The target is a bacterial response regulatory domain-containing protein.

Target sequence: MSDMNMLNGKKVLAVDDEPDILAALVELLDMCEVVTASTFEEANELLISHDFDIAILDIMGVDGYGLLEIANRKSVPAVMLTAHAFTADNLVRTIKEGAYGYIPKEEITEIAAYLIDALNAQQKGENPWNAWQERLPSSYFERRWGAAWQDQDRDFWEQFKAGLKSRRTGKKKGPN

Starting minibinder: QIKKIIKYLKKFIFKTFKKSMKKFEKKAKKAKGGKPKKAEAIKKKLFKFFIRIIVKLRRIKRLFK

Computed backbone of the complex, before any changes:
């Protein structure tokens, strides 16, 4: 049973240059205190001046990877929610740069579940990509990017998969 | 009254959209020989439609504040 009460009162930064996406996130996360930003500069100022429990970052239009770096320095877990940057290269980069999730915008109604998974992983010091992979398995990406979608980054994907297996023993955490 | 109705409508819309997306994700999984493009196109249309409905619902909600 998913415990949506975990999100009650959580302070969430949502960054996207599309106002309709921000409006949808506010409505989907009405149990949270959602603060929205539509530019990199606005989001940066908020990350510096406020404490957030978690961030939702679009990649395009707001320099999402720049914001991810800032969130990481502030120890704010971040999930990437994107449509235009939904590619194998961006998935690899998102994982390498320390995000807690990578979500296609078409999965937006599941955002609360992804945030719960990310917060749980942070709290327990566990690999956030374990729960993520259960929701978006490799077959999901194969249908969209082709069967060979991992070929260009084989060494990375081998290390990533090993990090998931290490979670079962409780001794290793995260890729790399 | 009106706020309760809006709350129930929002819940129903989220639930219906979730069910519809799961339905077309299942269809995409069952599509062998590689024509999942139709199911994915429908999902993109459903996503855009959902966003428009939520924005309109938010506008309606603000009218009753």
């Amino acid at each position: 049973m998913s415990d949506m009460n975990m999100l009650n009162g959580k302070k969430v930064l949502a960054v996207d240059d599309e106002p309709d996406i921000l409006a949808a996130l506010v409505e989907l996360l009405d149990m949270c205190e959602v603060v929205t930003a539509s530019t990199f500069e606005e989001a940066n100022e908020l990350l510096i001046s406020h404490d957030f429990d978690i961030a939702i970052l679009d990649i395009m239009g707001v320099d999402g990877y720049g914001l991810l770096e800032i969130a990481n320095r502030k120890s704010v877990p971040a999930v990437m929610l994107t449509a235009h940057a939904f590619t194998a290269d961006n998935l690899v980069r998102t994982i390498k740069e320390g995000a807690y999730g990578y979500i296609p915008k078409e999965e937006i109604t599941e955002i609360a579940a992804y945030l719960i998974d990310a917060l749980n992983a942070q709290q327990k010091g566990e690999n956030p990509w374990n729960a993520w992979q259960e929701r978006l398995p490799s077959s999901y990406f194969e249908r969209r990017w082709g069967a060979a979608w991992q070929d260009q980054d084989r060494d990375f994907w081998e290390q990533f998969k090993a990090g998931l297996k290490s979670r079962r023993t409780g001794k290793k955490k995260g890729p790399n | 009254q009106i706020k309760k109705i809006i709350k129930y409508l929002k819940k129903f819309i989220f639930k219906t959209f979730k069910k519809s997306m799961k339905k077309f994700e299942k269809k995409a999984k069952k599509a062998k020989g590689g024509k999942p493009k139709k199911a994915e196109a429908i999902k993109k249309k459903l996503f855009k439609f959902f966003i428009r409905i939520i924005v309109k619902l938010r506008r309606i909600k603000r009218l009753f504040k």

Every structure here is computed, and each change in binding is a model's judgment rather than a laboratory measurement.

## Step 1: F17M and R58Q

The binder's F17 rests on the target's T109, while its R58 touches A23 and forms a salt bridge with E27. Can methionine and glutamine stand in for them?

The model predicts a large loss and cannot place the variant reliably, so the starting design remains the reference. Losing an aromatic ring or a charge pair could each be responsible.

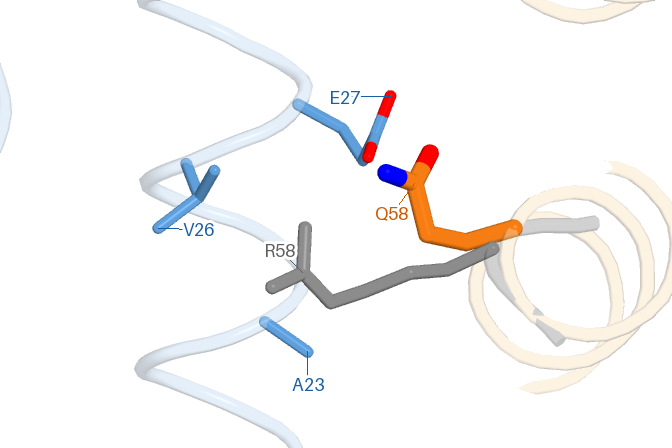
R58Q overlaid on the earlier pose near the target's A23, V26 and E27, with the old side chain gray, the new one orange and target residues blue. Here and below, any dashes link polar atoms that lie close in one sampled model; the description keeps to bonds found in a majority of the models.

## Step 2: E40Q and R58E

What if the binder's E40, which pairs with the target's R144 but lies near E106, turns neutral, while R58 reverses its charge?

These mutations are expected to hurt, and no dependable pose emerges. A glutamate at binder position 58 would face the target's E27, plausibly turning attraction into repulsion.

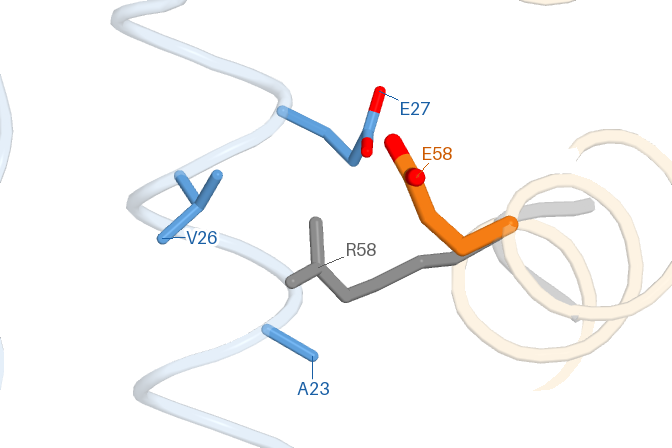
R58E overlaid on the earlier pose, beside the target's A23, V26 and E27.

## Step 3: E25F, P36R and K43Y

The binder's E25 bridges to the target's R143 and R144 and touches Y140, its K43 sits near the like-charged R144, and P36 has no steady partner. How do two aromatic rings and an arginine fare here?

By the model, this variant is less likely to bind. Its placement is uncertain, but removing the acid that serves two target arginines is a reasonable suspect.

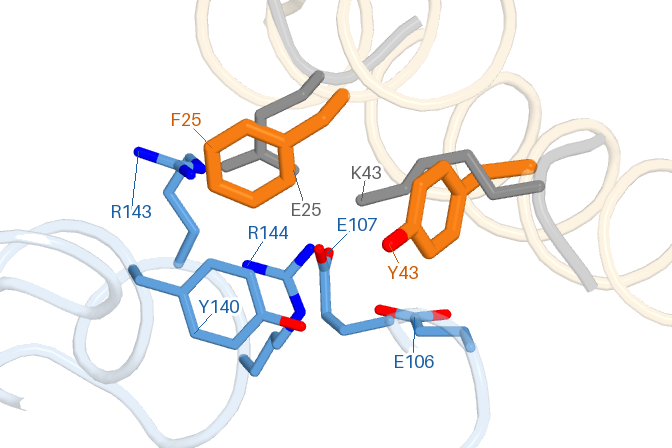
E25F and K43Y overlaid on the earlier pose, near the target's E106, Y140, R143 and R144.

## Step 4: K10R and M21H

The binder's K10 pairs with the target's E27 and D30, and its M21 lies against E106. What do arginine and histidine do in their place?

The modelled interaction gets much weaker, with no convincing pose. Arginine preserves the charge, so suspicion falls more on trading flexible methionine for a polar ring.

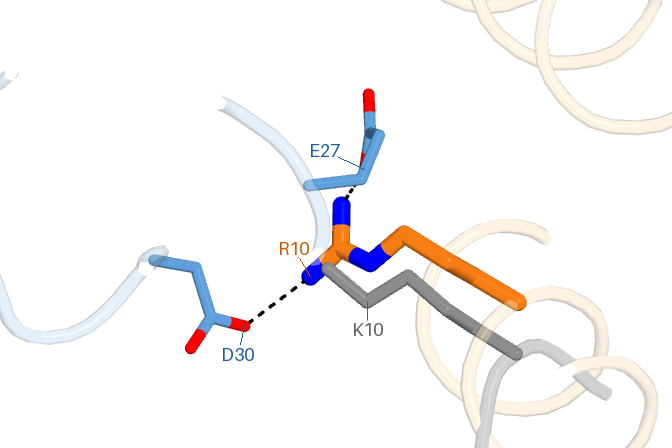
K10R beside the target's E27 and D30.

## Step 5: E40K and F47H

The binder's F47 nestles against the target's K105, E106 and I108. What happens if it becomes histidine while E40, the partner of the target's R144, becomes lysine?

A large predicted loss follows, and the binder's position is unresolved. Histidine may be too polar for that patch, and lysine may repel the target's R144.

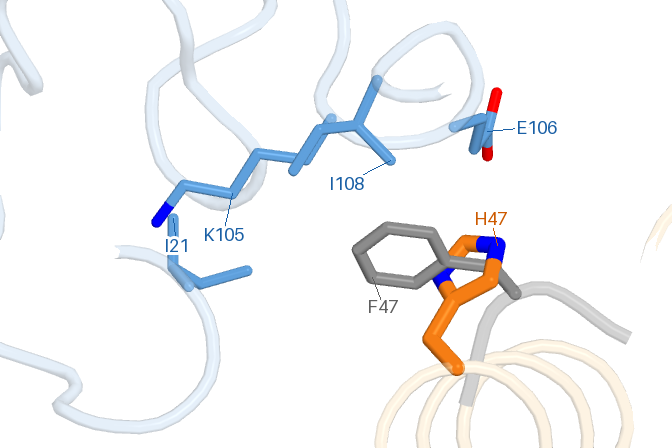
F47H among the target's I21, K105, E106 and I108.

## Step 6: F17Y, P36R and L57I

The binder's F17 leans on the target's T109, while P36 and L57 make no lasting contact. What comes of changing all three?

This variant is more likely to bind, by the model, and becomes the reference. The binder's Y17 stays on the target's T109 and adds a hydrogen bond to the backbone of E106. The binder's R36 and I57 only graze the target's R143 and E27. The new hydroxyl is the likeliest explanation, though it is not tested alone.

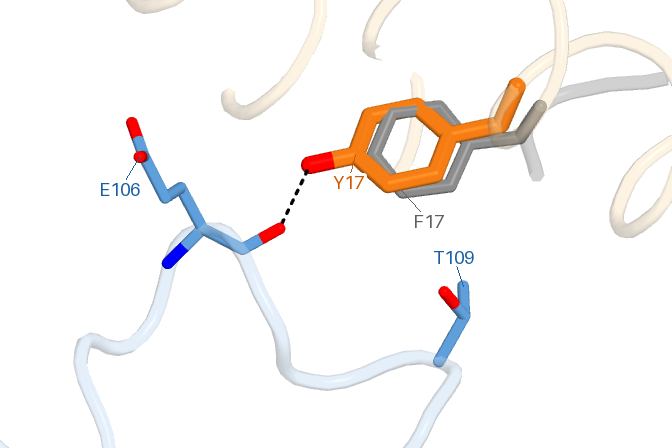
F17Y with the target's E106 and T109.

## Step 7: K10E, K18R and I54T

The binder's K10 holds the target's E27 and D30, its K18 meets T109 and E110, and its I54 covers A24 and E27. How does the interface respond to mutating these three?

The modelled interaction weakens, and the pose shifts. The binder's E10 has no steady partner, its R18 pairs with the target's E107, and its T54 moves onto the target's L28. Binder Y17 loses its hydrogen bond and packing. Placing an acid opposite two target acids may drive the rearrangement.

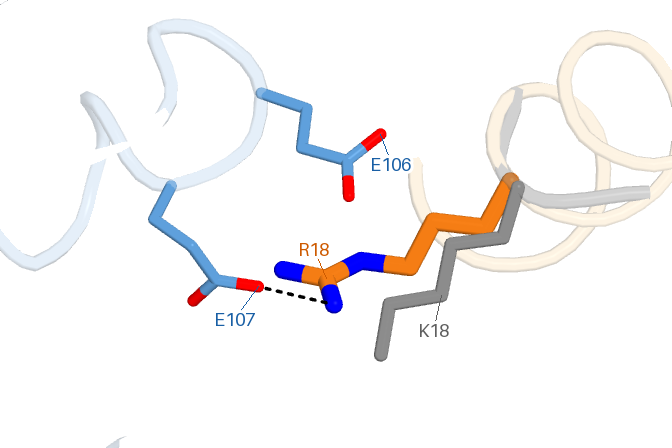
K18R near the target's E106 and E107, with the old binder overlaid on the new pose.

## Step 8: E25Q, R58K and K61F

The binder's E25 pairs with the target's R143 and R144, while its R58 and K61 both pair with E27. Does the design need these particular charged residues?

Replacing them is expected to hurt badly, and the model settles on no trustworthy pose. Two charges disappear at opposite ends of the interface, which probably matters, and lysine may not reproduce arginine's packing.

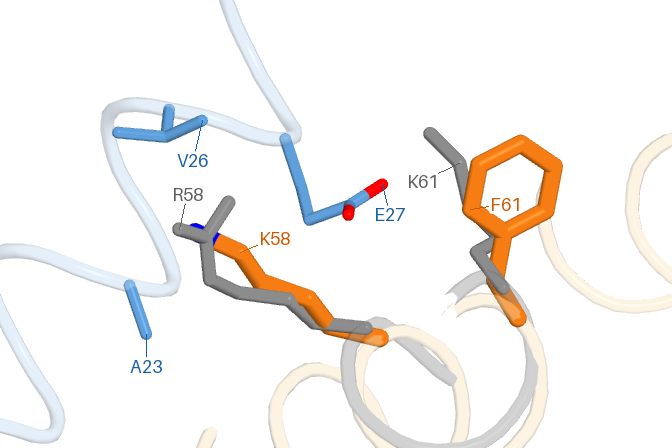
R58K and K61F beside the target's A23, V26 and E27.

## Step 9: E25D and K29G

What if the binder's E25, opposite the target's R143 and R144, is shortened, and K29, which presses on R143, loses its side chain?

The result is a predicted gain, and both mutations join the reference. The binder's D25 keeps both salt bridges, while G29 makes no steady contact. Removing a positive charge beside the target's R143 likely relieves repulsion, though aspartate may contribute too.

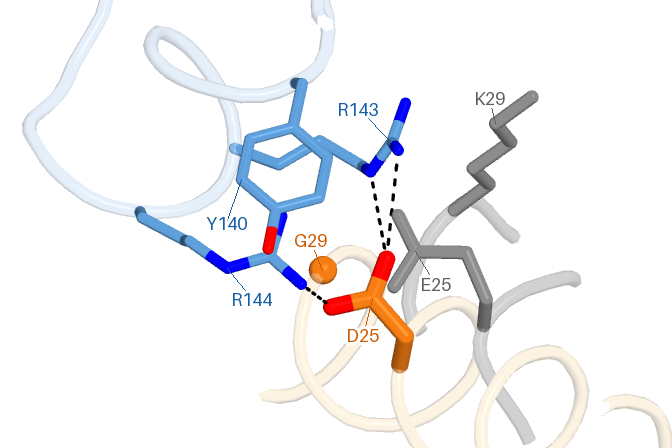
E25D and K29G near the target's Y140, R143 and R144.

## Step 10: K10R, A28L and K48R

The binder's K10 pairs with the target's E27 and D30, whereas A28 and K48 have no regular partners. What do larger side chains bring?

The modelled interaction gets stronger, making this the reference. The binder's R10 keeps both salt bridges and hydrogen-bonds to the backbone of the target's E27. Binder R48 reaches the target's E18, and binder L28 brushes the target's R143 and R144. The added polar contacts may explain the gain. Since K10R is tolerated here, M21H looks the likelier cause of the loss in step 4.

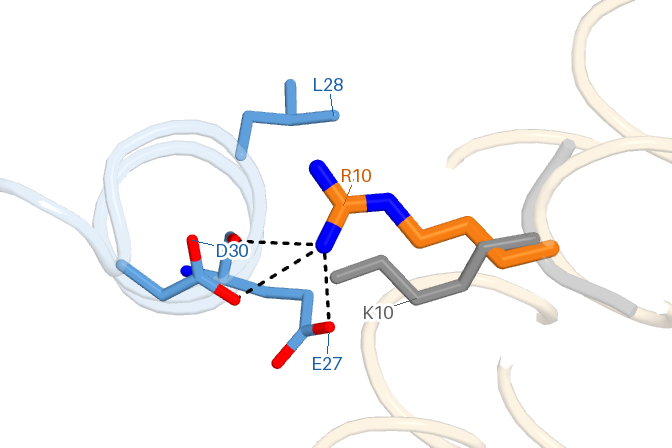
K10R with the target's E27, L28 and D30.

## Step 11: F14V, Y17F and M21L

The binder's F14 touches the target's L28 and T109, its Y17 bonds to the E106 backbone, and its M21 rests on E106. How do valine, phenylalanine and leucine compare?

By the model, binding becomes far less likely. The binder's V14 and F17 still touch the target's T109, and its L21 still meets E106, but the backbone hydrogen bond and the contact with the target's L28 are gone. Binder D25 also lets go of the target's R143. The missing hydroxyl is a plausible contributor, consistent with step 6.

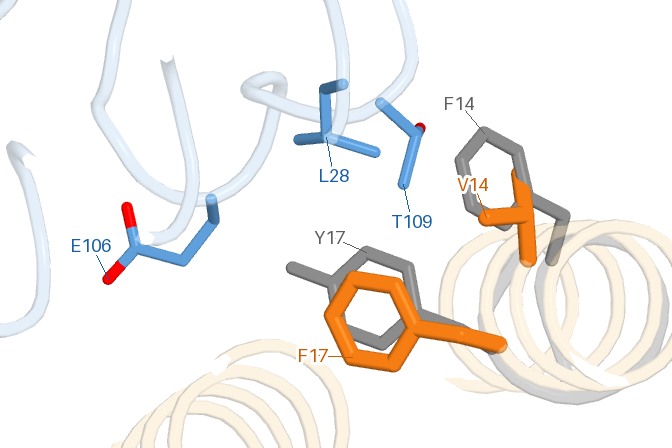
F14V and Y17F near the target's L28, E106 and T109.

## Step 12: Y17H and K61E

Can histidine take over from the binder's Y17 at the target's E106 and T109, while K61, paired with E27 and D30, turns acidic?

The model predicts a loss. The binder's H17 keeps the backbone hydrogen bond but leaves the target's T109. Binder E61 has no steady contact, and R10 loses its hold on the target's E27 and D30, suggesting that the added acid unsettles that whole end.

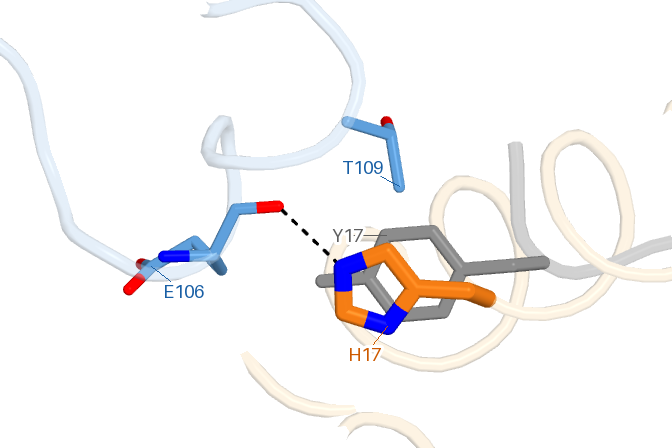
Y17H beside the target's E106 and T109.

## Step 13: F14I and I53A

The binder's F14 spans the target's L28 and T109, and its I53 makes no steady contact. What does trimming both do?

It is expected to help, and the pair enters the reference. The binder's I14 touches only the target's T109, A53 stays clear, and I57 now packs against the target's E27. Several contacts vanish, including the bridge from binder R10 to target D30, so the contacts do not explain the gain.

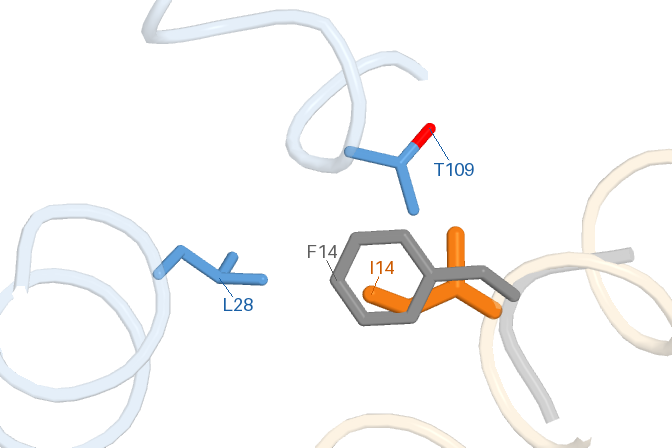
F14I near the target's L28 and T109.

## Step 14: F47Y and I51K

The binder's F47 sits against the target's I21, K105 and E106, and its I51 against D20, I21 and I108. Is there room for polar groups here?

The modelled interaction becomes much weaker. The binder's Y47 keeps the same neighbors, while its K51 gains a salt bridge to the target's E18 but loses I108. Partly burying a hydroxyl or a charge probably costs more than the bridge returns.

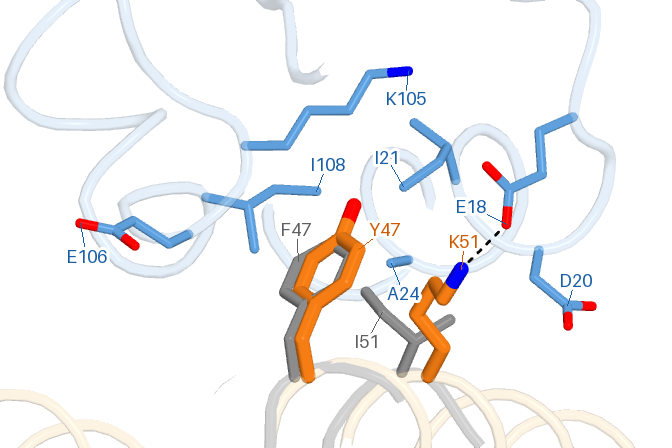
F47Y and I51K among the target's E18, D20, I21, K105, E106 and I108.

## Step 15: K43A, V55I and I57V

The binder's K43 pairs with the target's E106, its V55 touches D20, and its I57 touches E27. What follows from shrinking two and enlarging one?

The predicted loss is large. The binder's I55 additionally reaches the target's A23, but binder R58 loses that contact, V57 only skims the target's E27, and A43 has no partner. The lost salt bridge and looser packing may both count.

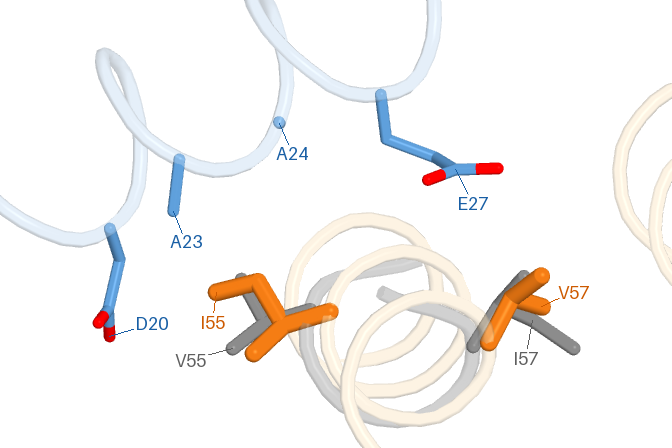
V55I and I57V near the target's D20, A23, A24 and E27.

## Step 16: R10Y, F50Y and I51Q

The binder's R10 grips the target's E27, its F50 covers I108 and T109, and its I51 meets D20, I21 and I108. Will neutral polar side chains serve?

The variant is much less likely to bind, by the model, and has no reliable pose. It gives up a salt bridge and makes two oily positions more polar, either of which could account for this.

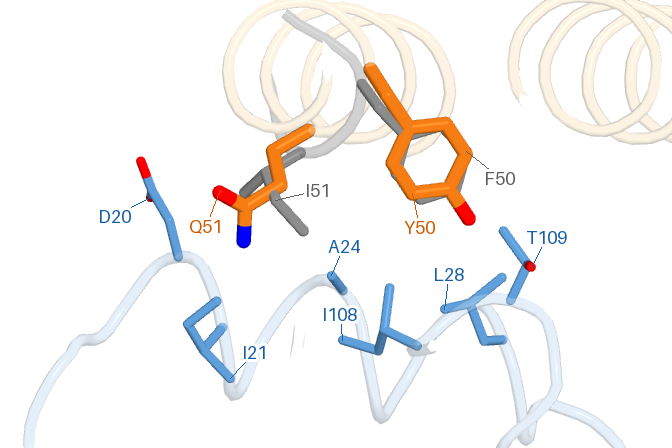
I51Q and F50Y overlaid on the earlier pose, near the target's D20, I21, I108 and T109.

## Step 17: K18N and L28I

The binder's K18 touches the target's T109 and pairs with E110, while binder L28 just brushes the target's R144. What do asparagine and isoleucine change?

Predicted binding stays about level, so the reference stands. The binder's N18 trades the salt bridge for a hydrogen bond to the target's T109, perhaps an even exchange, and its I28 only skims the target's R143.

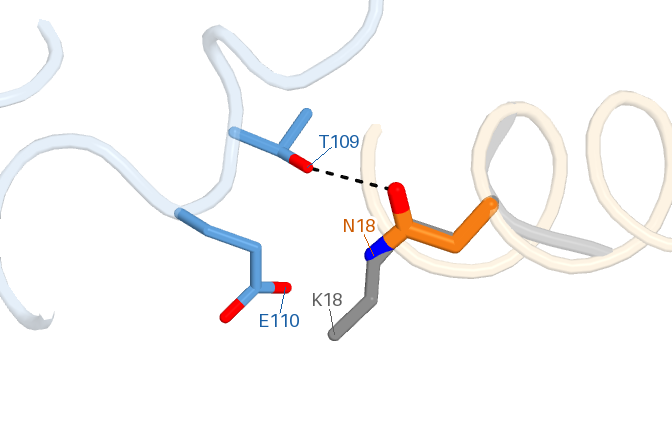
K18N with the target's T109 and E110.

## Step 18: F47W and R58K

The binder's F47 meets the target's I21, K105 and E106, and its R58 lies along A23, V26 and E27. Are close chemical relatives interchangeable here?

The swap is expected to hurt substantially. The binder's W47 keeps the same partners, while its K58 loses the target's E27. These modest contact changes leave the size of the drop unexplained, though tryptophan may be too bulky.

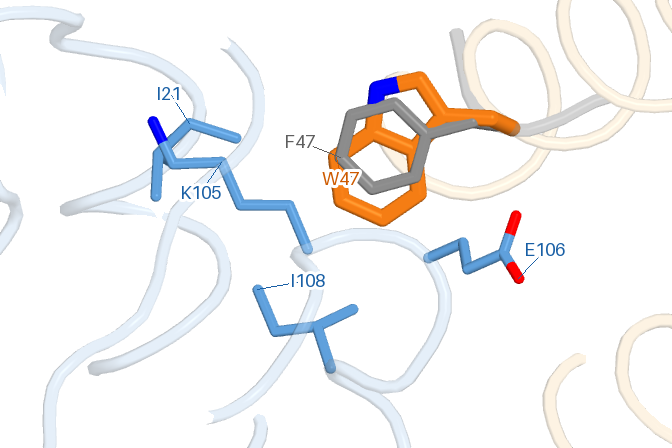
F47W among the target's I21, K105, E106 and I108.

## What the predictions favor

The best design is the reference from step 13, carrying K10R, F14I, F17Y, E25D, A28L, K29G, P36R, K48R, I53A and L57I. The model places it confidently and finds it far more likely to bind than the start.

Final sequence: QIKKIIKYLRKFIIKTYKKSMKKFDKKLGKAKGGKRKKAEAIKKKLFRFFIRAIVKIRRIKRLFK

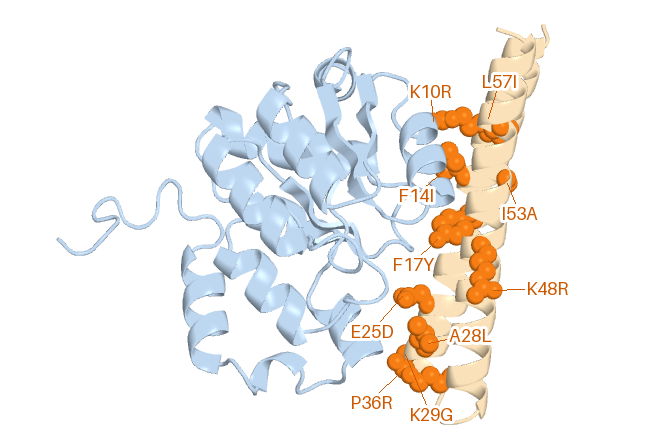
The final complex, with the target pale blue, the binder pale orange and side chains that differ from the start as orange spheres.

Mutations always came in groups, so single-position preferences are inferences. The predictions favor a nonpolar center, with the binder's F47, F50, I51 and I54 covering the target's I21, A24, I108 and T109. Every variant that altered one of these fared worse, whether with polar groups or a larger ring.

Along the binder's first helix, they favor isoleucine at 14, methionine at 21 and tyrosine at 17, which both packs on the target's T109 and bonds to the E106 backbone. Binder position 18 appears to accept lysine or asparagine.

Around that center, the model prefers complementary charges: binder R10, R58 and K61 at the target's acidic E27 and D30 patch, binder K43 beside the target's E106, and binder D25 facing the target's R143 and R144. It argues against acids at binder positions 10, 58 and 61, against neutralizing position 25, and against a lysine at 29 crowding the target's R143.